# A helical minibinder against a GntR-type protein

The target was an HTH GntR-type domain-containing protein, from a family best known as bacterial transcriptional regulators.

Target sequence: MDRLRDTLDALGRHVERAGLRAGDRLPAEREMMQALAVGRSTIREAVRQLQALGVVETRKGSGSYLLRPLSAATVHMPLSITATGLREGLLQTLDIRRGLEAEASALAALRHTSEDLARMEVRLIEMERVHRLNGTAGPEDLLFHLSVYEAAHNPLFSQLLEQMREAFERFFLKPFDRPDFAGRSFPFHREMFEAIAARDPGLAREKTLAILDIVEEDIKDMSQ

The site spanned two helical stretches of the target, Ser114 to Leu133 and Arg190 to Ala197, where nonpolar side chains lay among glutamates and arginines. The binder was a three-helix protein of 81 residues, so every residue numbered above 100 here belongs to the target.

Starting binder: QDDDEELEDVIDRIERIAENMSDDDAADYLRRALEYVREYLEARRDDDDDDDDDEEDDEFFEALIDRVERLLDELERRERR

Predicted structure:
Amino acid sequence: MDRLRDTLDALGRHVERAGLRAGDRLPAEREMMQALAVGRSTIREAVRQLQALGVVETRKGSGSYLLRPLSAATVHMPLSITATGLREGLLQTLDIRRGLEAEASALAALRHTSEDLARMEVRLIEMERVHRLNGTAGPEDLLFHLSVYEAAHNPLFSQLLEQMREAFERFFLKPFDRPDFAGRSFPFHREMFEAIAARDPGLAREKTLAILDIVEEDIKDMSQ
Amino acid sequence: QDDDEELEDVIDRIERIAENMSDDDAADYLRRALEYVREYLEARRDDDDDDDDDEEDDEFFEALIDRVERLLDELERRERR
């Protein structure tokens, strides 16, 4: 509904102008109603949306608090994932990840700076070492992939893919309790990085898709 | 693969990447890599959950810093000639 989107944008501008940071409390509902000239039900819907996005946390009897910065440039693009089960949600999300991640890697190959290469290299070293020592490196894997998206030099890749990876991880994968999920994909990360460093967009796409093929194989093994 | 072998592999790769750049870009790449490794070590030390595993990993990254600093110094000496 356009009213909710307009309210979220106005709330983002209000919070930004007020200089509110992570940990700060949102204004009370009545204050937001007056500042934004909207009704209570609209304010409550906006806050519920921010809670669902992980931007706001409501503490009983205390109000709502920012968990991360909110700005007027924060554009909410609501996605409705109508999967009938967790495995279906993983597969639906993976279809989108294939397209976006392969192109982000290809653009990183074309657009990276020396600073981007340094960040990707160090993230990859950290990931490889944690994986070698511990057998798993989920957080380090995410940080490496985020550095690849940043090297594509279109900020929408980072925004969309961070949300997609969080949905994949938190909503659909976490209930299976598989900390070693997709561990077989590990060697392909180095190959992907090398394709990016060599400025070979076709190979960067290919190596990214090889990683995601292993993710798909592991999803299929979990379900049946 | 042990830590010494892993460190040599990492350094060989960093050196190869730097050799495929202009001297200015290579210096920037090496300086930024040093910054990122130092930030990683700082973040680990601020976590205050000290244990032996952290110290071994710190030694690896400290050796990496030392080796990358030597690569940067060598590059900068060549530029001054």

All structures and binding effects described here were computed, not measured. Each mutant was built on, and compared with, the best design up to that point, called the baseline.

## The face from Glu126 to Arg132

Tyr40Leu, in helix 2, gave a better predicted binder and became the baseline. Leucine lay against the target's Glu126 as tyrosine had, and the binder's Arg44 gained a salt bridge to that glutamate. Removing the bulky ring may have eased the fit.

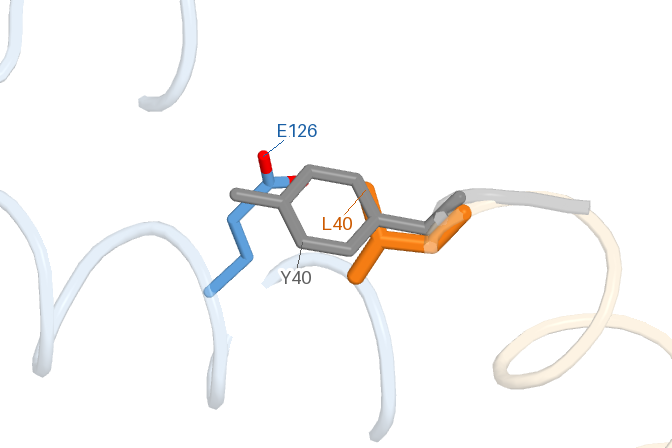
Tyr40Leu beside Glu126, with the old side chain gray, the new one orange and target residues blue. These views use one predicted model apiece and draw its polar contacts as dashes; the text counts only contacts that most of the models share.

The predicted effect of Glu6Phe with Arg32Lys was positive, and both were carried forward. In helix 1, Glu6 had formed salt bridges with Arg129 and Arg132, whereas phenylalanine rested against both and against Glu128. In helix 2, Lys32 kept arginine's contact with Glu115. The binder's Arg13 gained contacts with Glu121 and Leu124, while the Asp3–Arg129 and Arg44–Glu126 bridges disappeared. A ring covering the long stems of charged side chains can be worth more than exposed ion pairs, although neither mutation was tested alone.

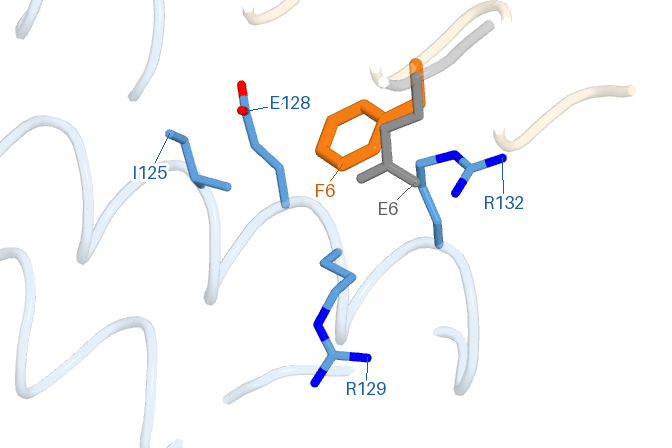
Glu6Phe with the target's Ile125, Glu128, Arg129 and Arg132.

## Helix 3 and the Ser114 edge

Asp53His was predicted to be neutral and was not kept. Neither side chain at this helix 3 position made lasting contact with the target, which probably explained the indifference.

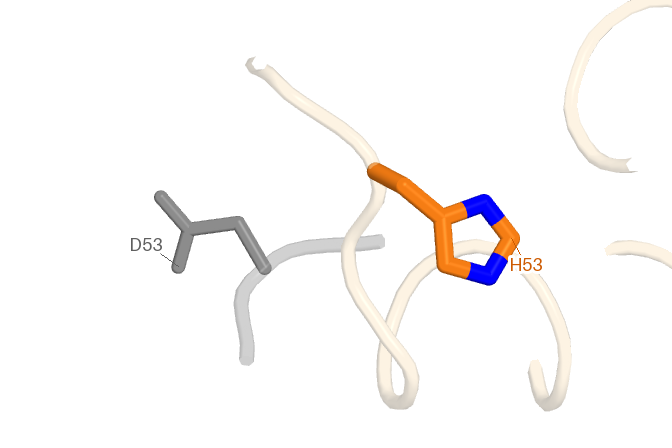
Asp53His, with the old binder laid onto the new pose and no target residue close enough to draw.

Asp25Ala, in helix 2, left predicted binding about the same, and the baseline stood. Aspartate had made a backbone hydrogen bond with Ser114, while alanine only grazed it. That bond apparently contributed little.

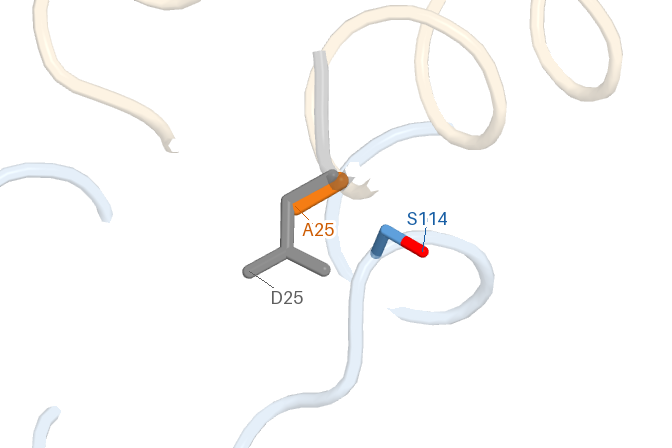
Asp25Ala beside the target's Ser114.

Pairing Asp53His with Phe61Tyr was also predicted to be neutral, and neither was retained. His53 again stayed clear of the target. In helix 3, Phe61 had leaned on Arg129, but tyrosine merely brushed Ile125, Glu126 and Arg129. The return of the Asp3–Arg129 bridge brought no net gain.

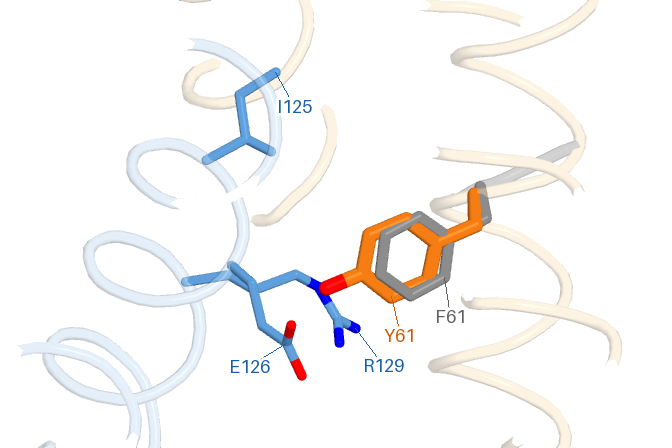
Phe61Tyr with the target's Ile125, Glu126 and Arg129.

## The surface around Glu121 and its neighbours

Ile14Gly with Leu40Glu made a far poorer predicted binder and was discarded. Ile14, in helix 1, had sat against Glu121, and Leu40 had lightly touched Val122 and Glu126. The mutant could not be placed reliably on the target, so its contacts were unknown. Glycine removes packing and tends to destabilize helices, while glutamate could repel Glu126, but this pair could not separate those explanations.

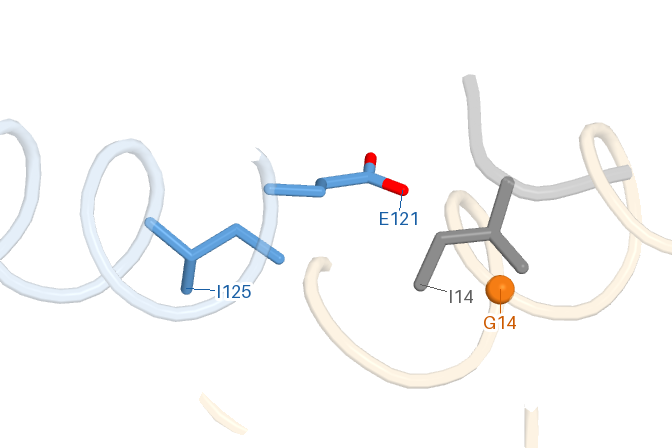
Ile14Gly with the target's Glu121 and Ile125.

Arg44Asp with Phe61Tyr had no clear predicted effect and was set aside. Arg44, in helix 2, had stood near the similarly charged Arg129, whereas aspartate found no steady partner. Tyr61 exchanged packing on Arg129 for a hydrogen bond to Glu126, and the binder's Tyr36 lost its packing on Glu115. Any relief of repulsion seemed small or offset.

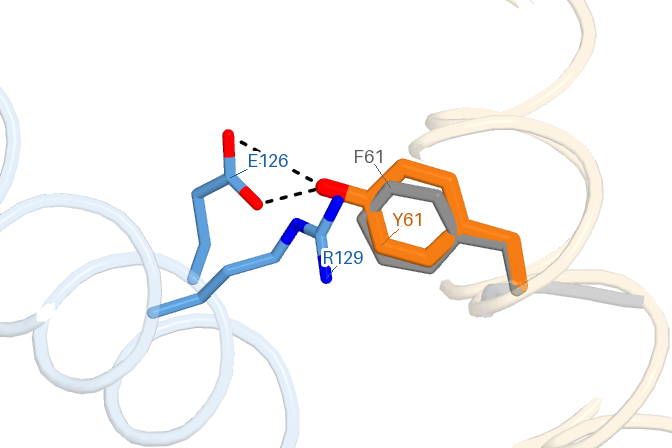
Phe61Tyr with the target's Glu126 and Arg129.

The helix 2 mutant carrying Ala33Val and Tyr36Phe was predicted to bind about as well as the baseline, which remained. Valine pressed on Ala118, which alanine had scarcely reached. Phe36 lost tyrosine's hydrogen bonds to Glu115 and Arg119 but still covered both, along with Ala118 and Val122. The ring may have mattered more than its hydroxyl, unless valine compensated.

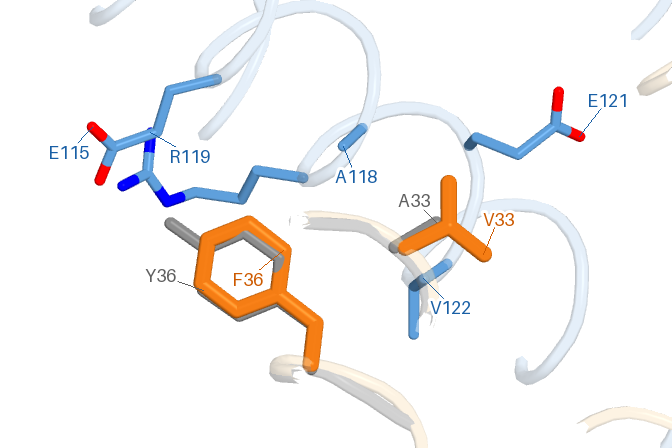
Tyr36Phe and Ala33Val with the target's Glu115, Ala118, Arg119, Glu121 and Val122.

Ile14Val was predicted to be neutral and was not adopted. Valine, one carbon smaller but still branched and nonpolar, preserved the packing against Glu121.

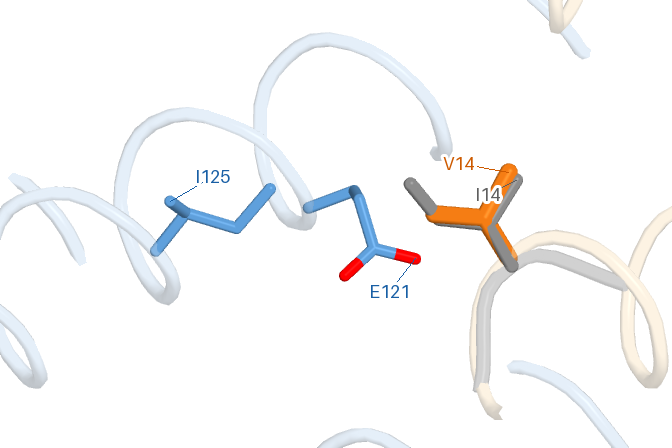
Ile14Val with the target's Glu121 and Ile125.

Ile14Ser was predicted to bind worse and was rejected. Serine replaced the packing on Glu121 with a hydrogen bond. Phe6 gained contact with Ile125 and Tyr29 with Glu121, but Arg13 lost Leu124 and Ile17 lost Leu117. Taken with the valine result, this suggested that position 14 needed nonpolar bulk, for which a hydrogen bond was a poor substitute.

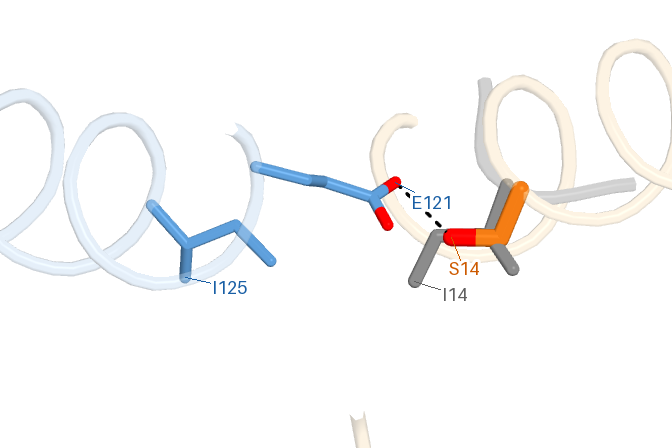
Ile14Ser with the target's Glu121 and Ile125.

For Asp2Thr with Tyr29Phe, the predicted effect was negligible, and the baseline was unchanged. Thr2, in helix 1, retained the backbone hydrogen bond to Arg132. In helix 2, Phe29 stayed on Leu117 and Ala118 and packed against Glu121 instead of hydrogen bonding to it, while Arg13 also settled onto Glu121. Here too, a hydroxyl appeared dispensable.

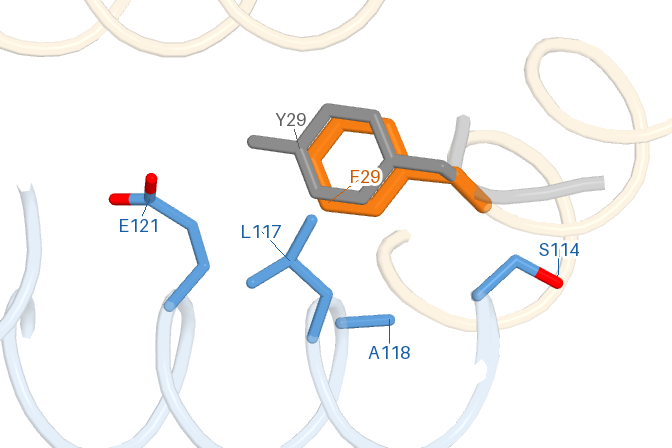
Tyr29Phe with the target's Ser114, Leu117, Ala118 and Glu121.

## The flanks at Ser114 and Arg129

Asp25Glu with Asp28Val, both in helix 2, gave a comparable predicted binder that was not taken forward. Glu25 kept the backbone hydrogen bond with Ser114, and Val28 touched that serine as aspartate had, although Ile17 lost contact with Leu117. This edge seemed to accept either charged or nonpolar side chains.

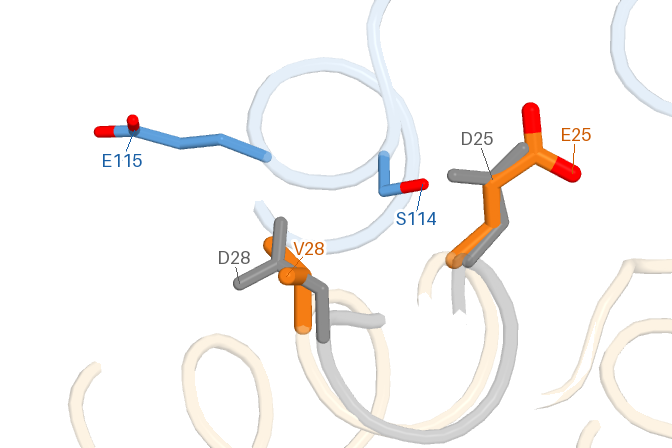
Asp28Val and Asp25Glu with the target's Ser114 and Glu115.

Phe61Tyr alone was predicted to be neutral, so phenylalanine stayed. Tyrosine again traded packing on Arg129 for a hydrogen bond to Glu126. The Asp3–Arg129 and Arg44–Glu126 bridges formed, Arg44 moved away from Arg129, and Ile17 parted from Leu117. The added polar contacts perhaps only balanced the lost packing.

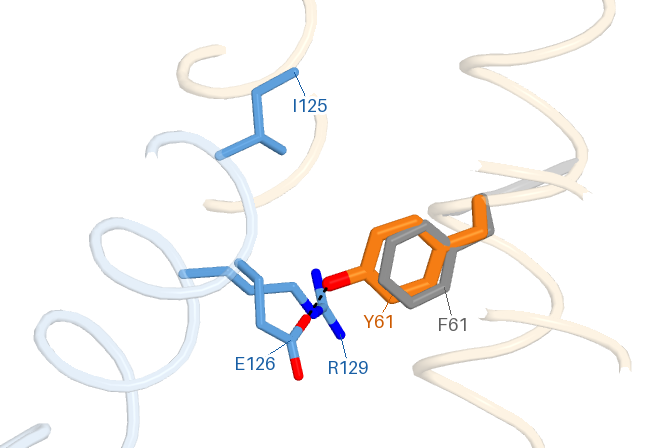
Phe61Tyr with the target's Ile125, Glu126 and Arg129.

Asp57Gly, in helix 3, made little difference to predicted binding and was not kept. Aspartate had both packed against Arg129 and formed a salt bridge with it, whereas glycine hardly reached it. Phe61 gained contact with Glu126. The bridge appeared expendable, as ion pairs exposed to water often are.

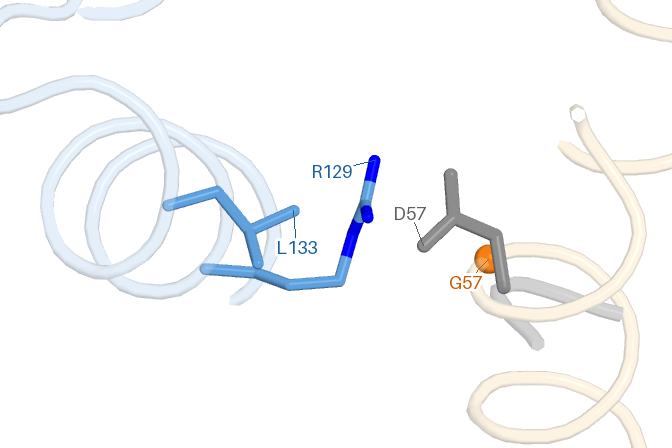
Asp57Gly with the target's Arg129 and Leu133.

Asp28Met with Leu40Glu was predicted to be neutral, leaving the baseline in place. Methionine maintained the contact with Ser114. Glu40 brought its negative charge near Glu126, which leucine had only skimmed, while Arg44 bridged to Glu126 and Ile17 lost Leu117. This tolerance of Glu40 pointed to Ile14Gly as the likelier cause of the earlier large loss, and suggested that position 40 need not be nonpolar.

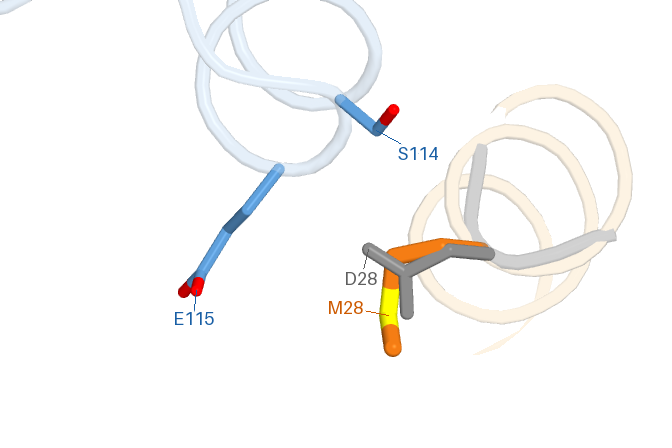
Asp28Met with the target's Ser114 and Glu115.

## Helix 3 over Ile125

Arg44Lys with Leu64Tyr was predicted to be deleterious and was rejected. Lys44 left the vicinity of Arg129 and made no persistent contact. Tyr64 kept leucine's packing on Ile125 and added a hydrogen bond to Glu121, while Tyr29 lost its own bond to that glutamate. The Asp2–Arg132 and Ile17–Leu117 contacts also vanished, though Asp3 bridged to Arg129 and Phe6 reached Ile125. Since position 44 had tolerated aspartate, crowding by the larger Tyr64 was a plausible but unproven cause.

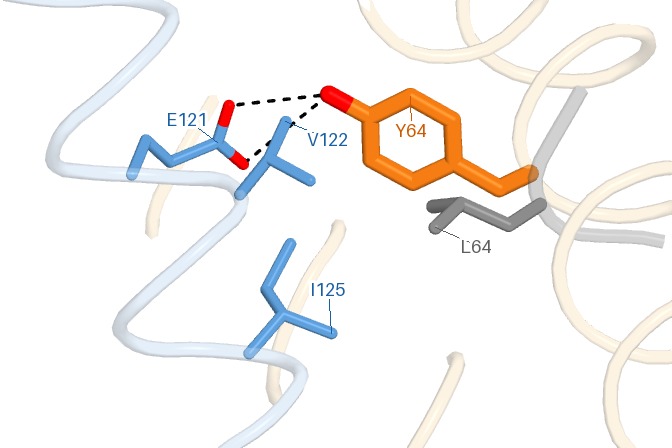
Leu64Tyr with the target's Glu121, Val122 and Ile125.

## The interface as a whole

The best design overall carried Glu6Phe, Arg32Lys and Tyr40Leu. It was predicted to bind far better than the starting binder, and its interface was modelled with confidence.

Final binder: QDDDEFLEDVIDRIERIAENMSDDDAADYLRKALEYVRELLEARRDDDDDDDDDEEDDEFFEALIDRVERLLDELERRERR

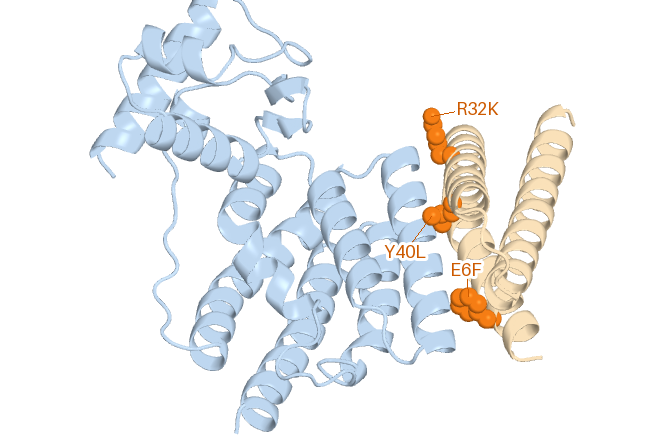
The final complex, with the target pale blue, the binder pale orange and side chains that differ from the start as orange spheres.

The predictions favored nonpolar cover of this site, including the stems of its charged residues. Binder position 14 needed a side chain such as isoleucine or valine against Glu121. Phenylalanine at 6, introduced together with Lys32, lay across Glu128, Arg129 and Arg132. Aromatic rings at 29 and 36 covered the stretch from Glu115 to Val122, apparently without needing their hydroxyls, and leucine was preferred to tyrosine at 40.

Val10, Phe60 and Leu64 covered Ile125, Val37 met Val122, and Ile17 reached Leu117, Phe193 and Ala197. Arg13 paired with Glu121 and Glu128, and Arg16 with Glu194. None of these binder residues was mutated alone, so their roles were inferred from the model.

Positions 2, 25, 28, 53 and 57 tolerated the changes tried, and extra hydrogen bonds or salt bridges offered no dependable gain. The predictions argued against serine, and probably glycine, at position 14, against tyrosine at 40 and, less certainly, against tyrosine at 64.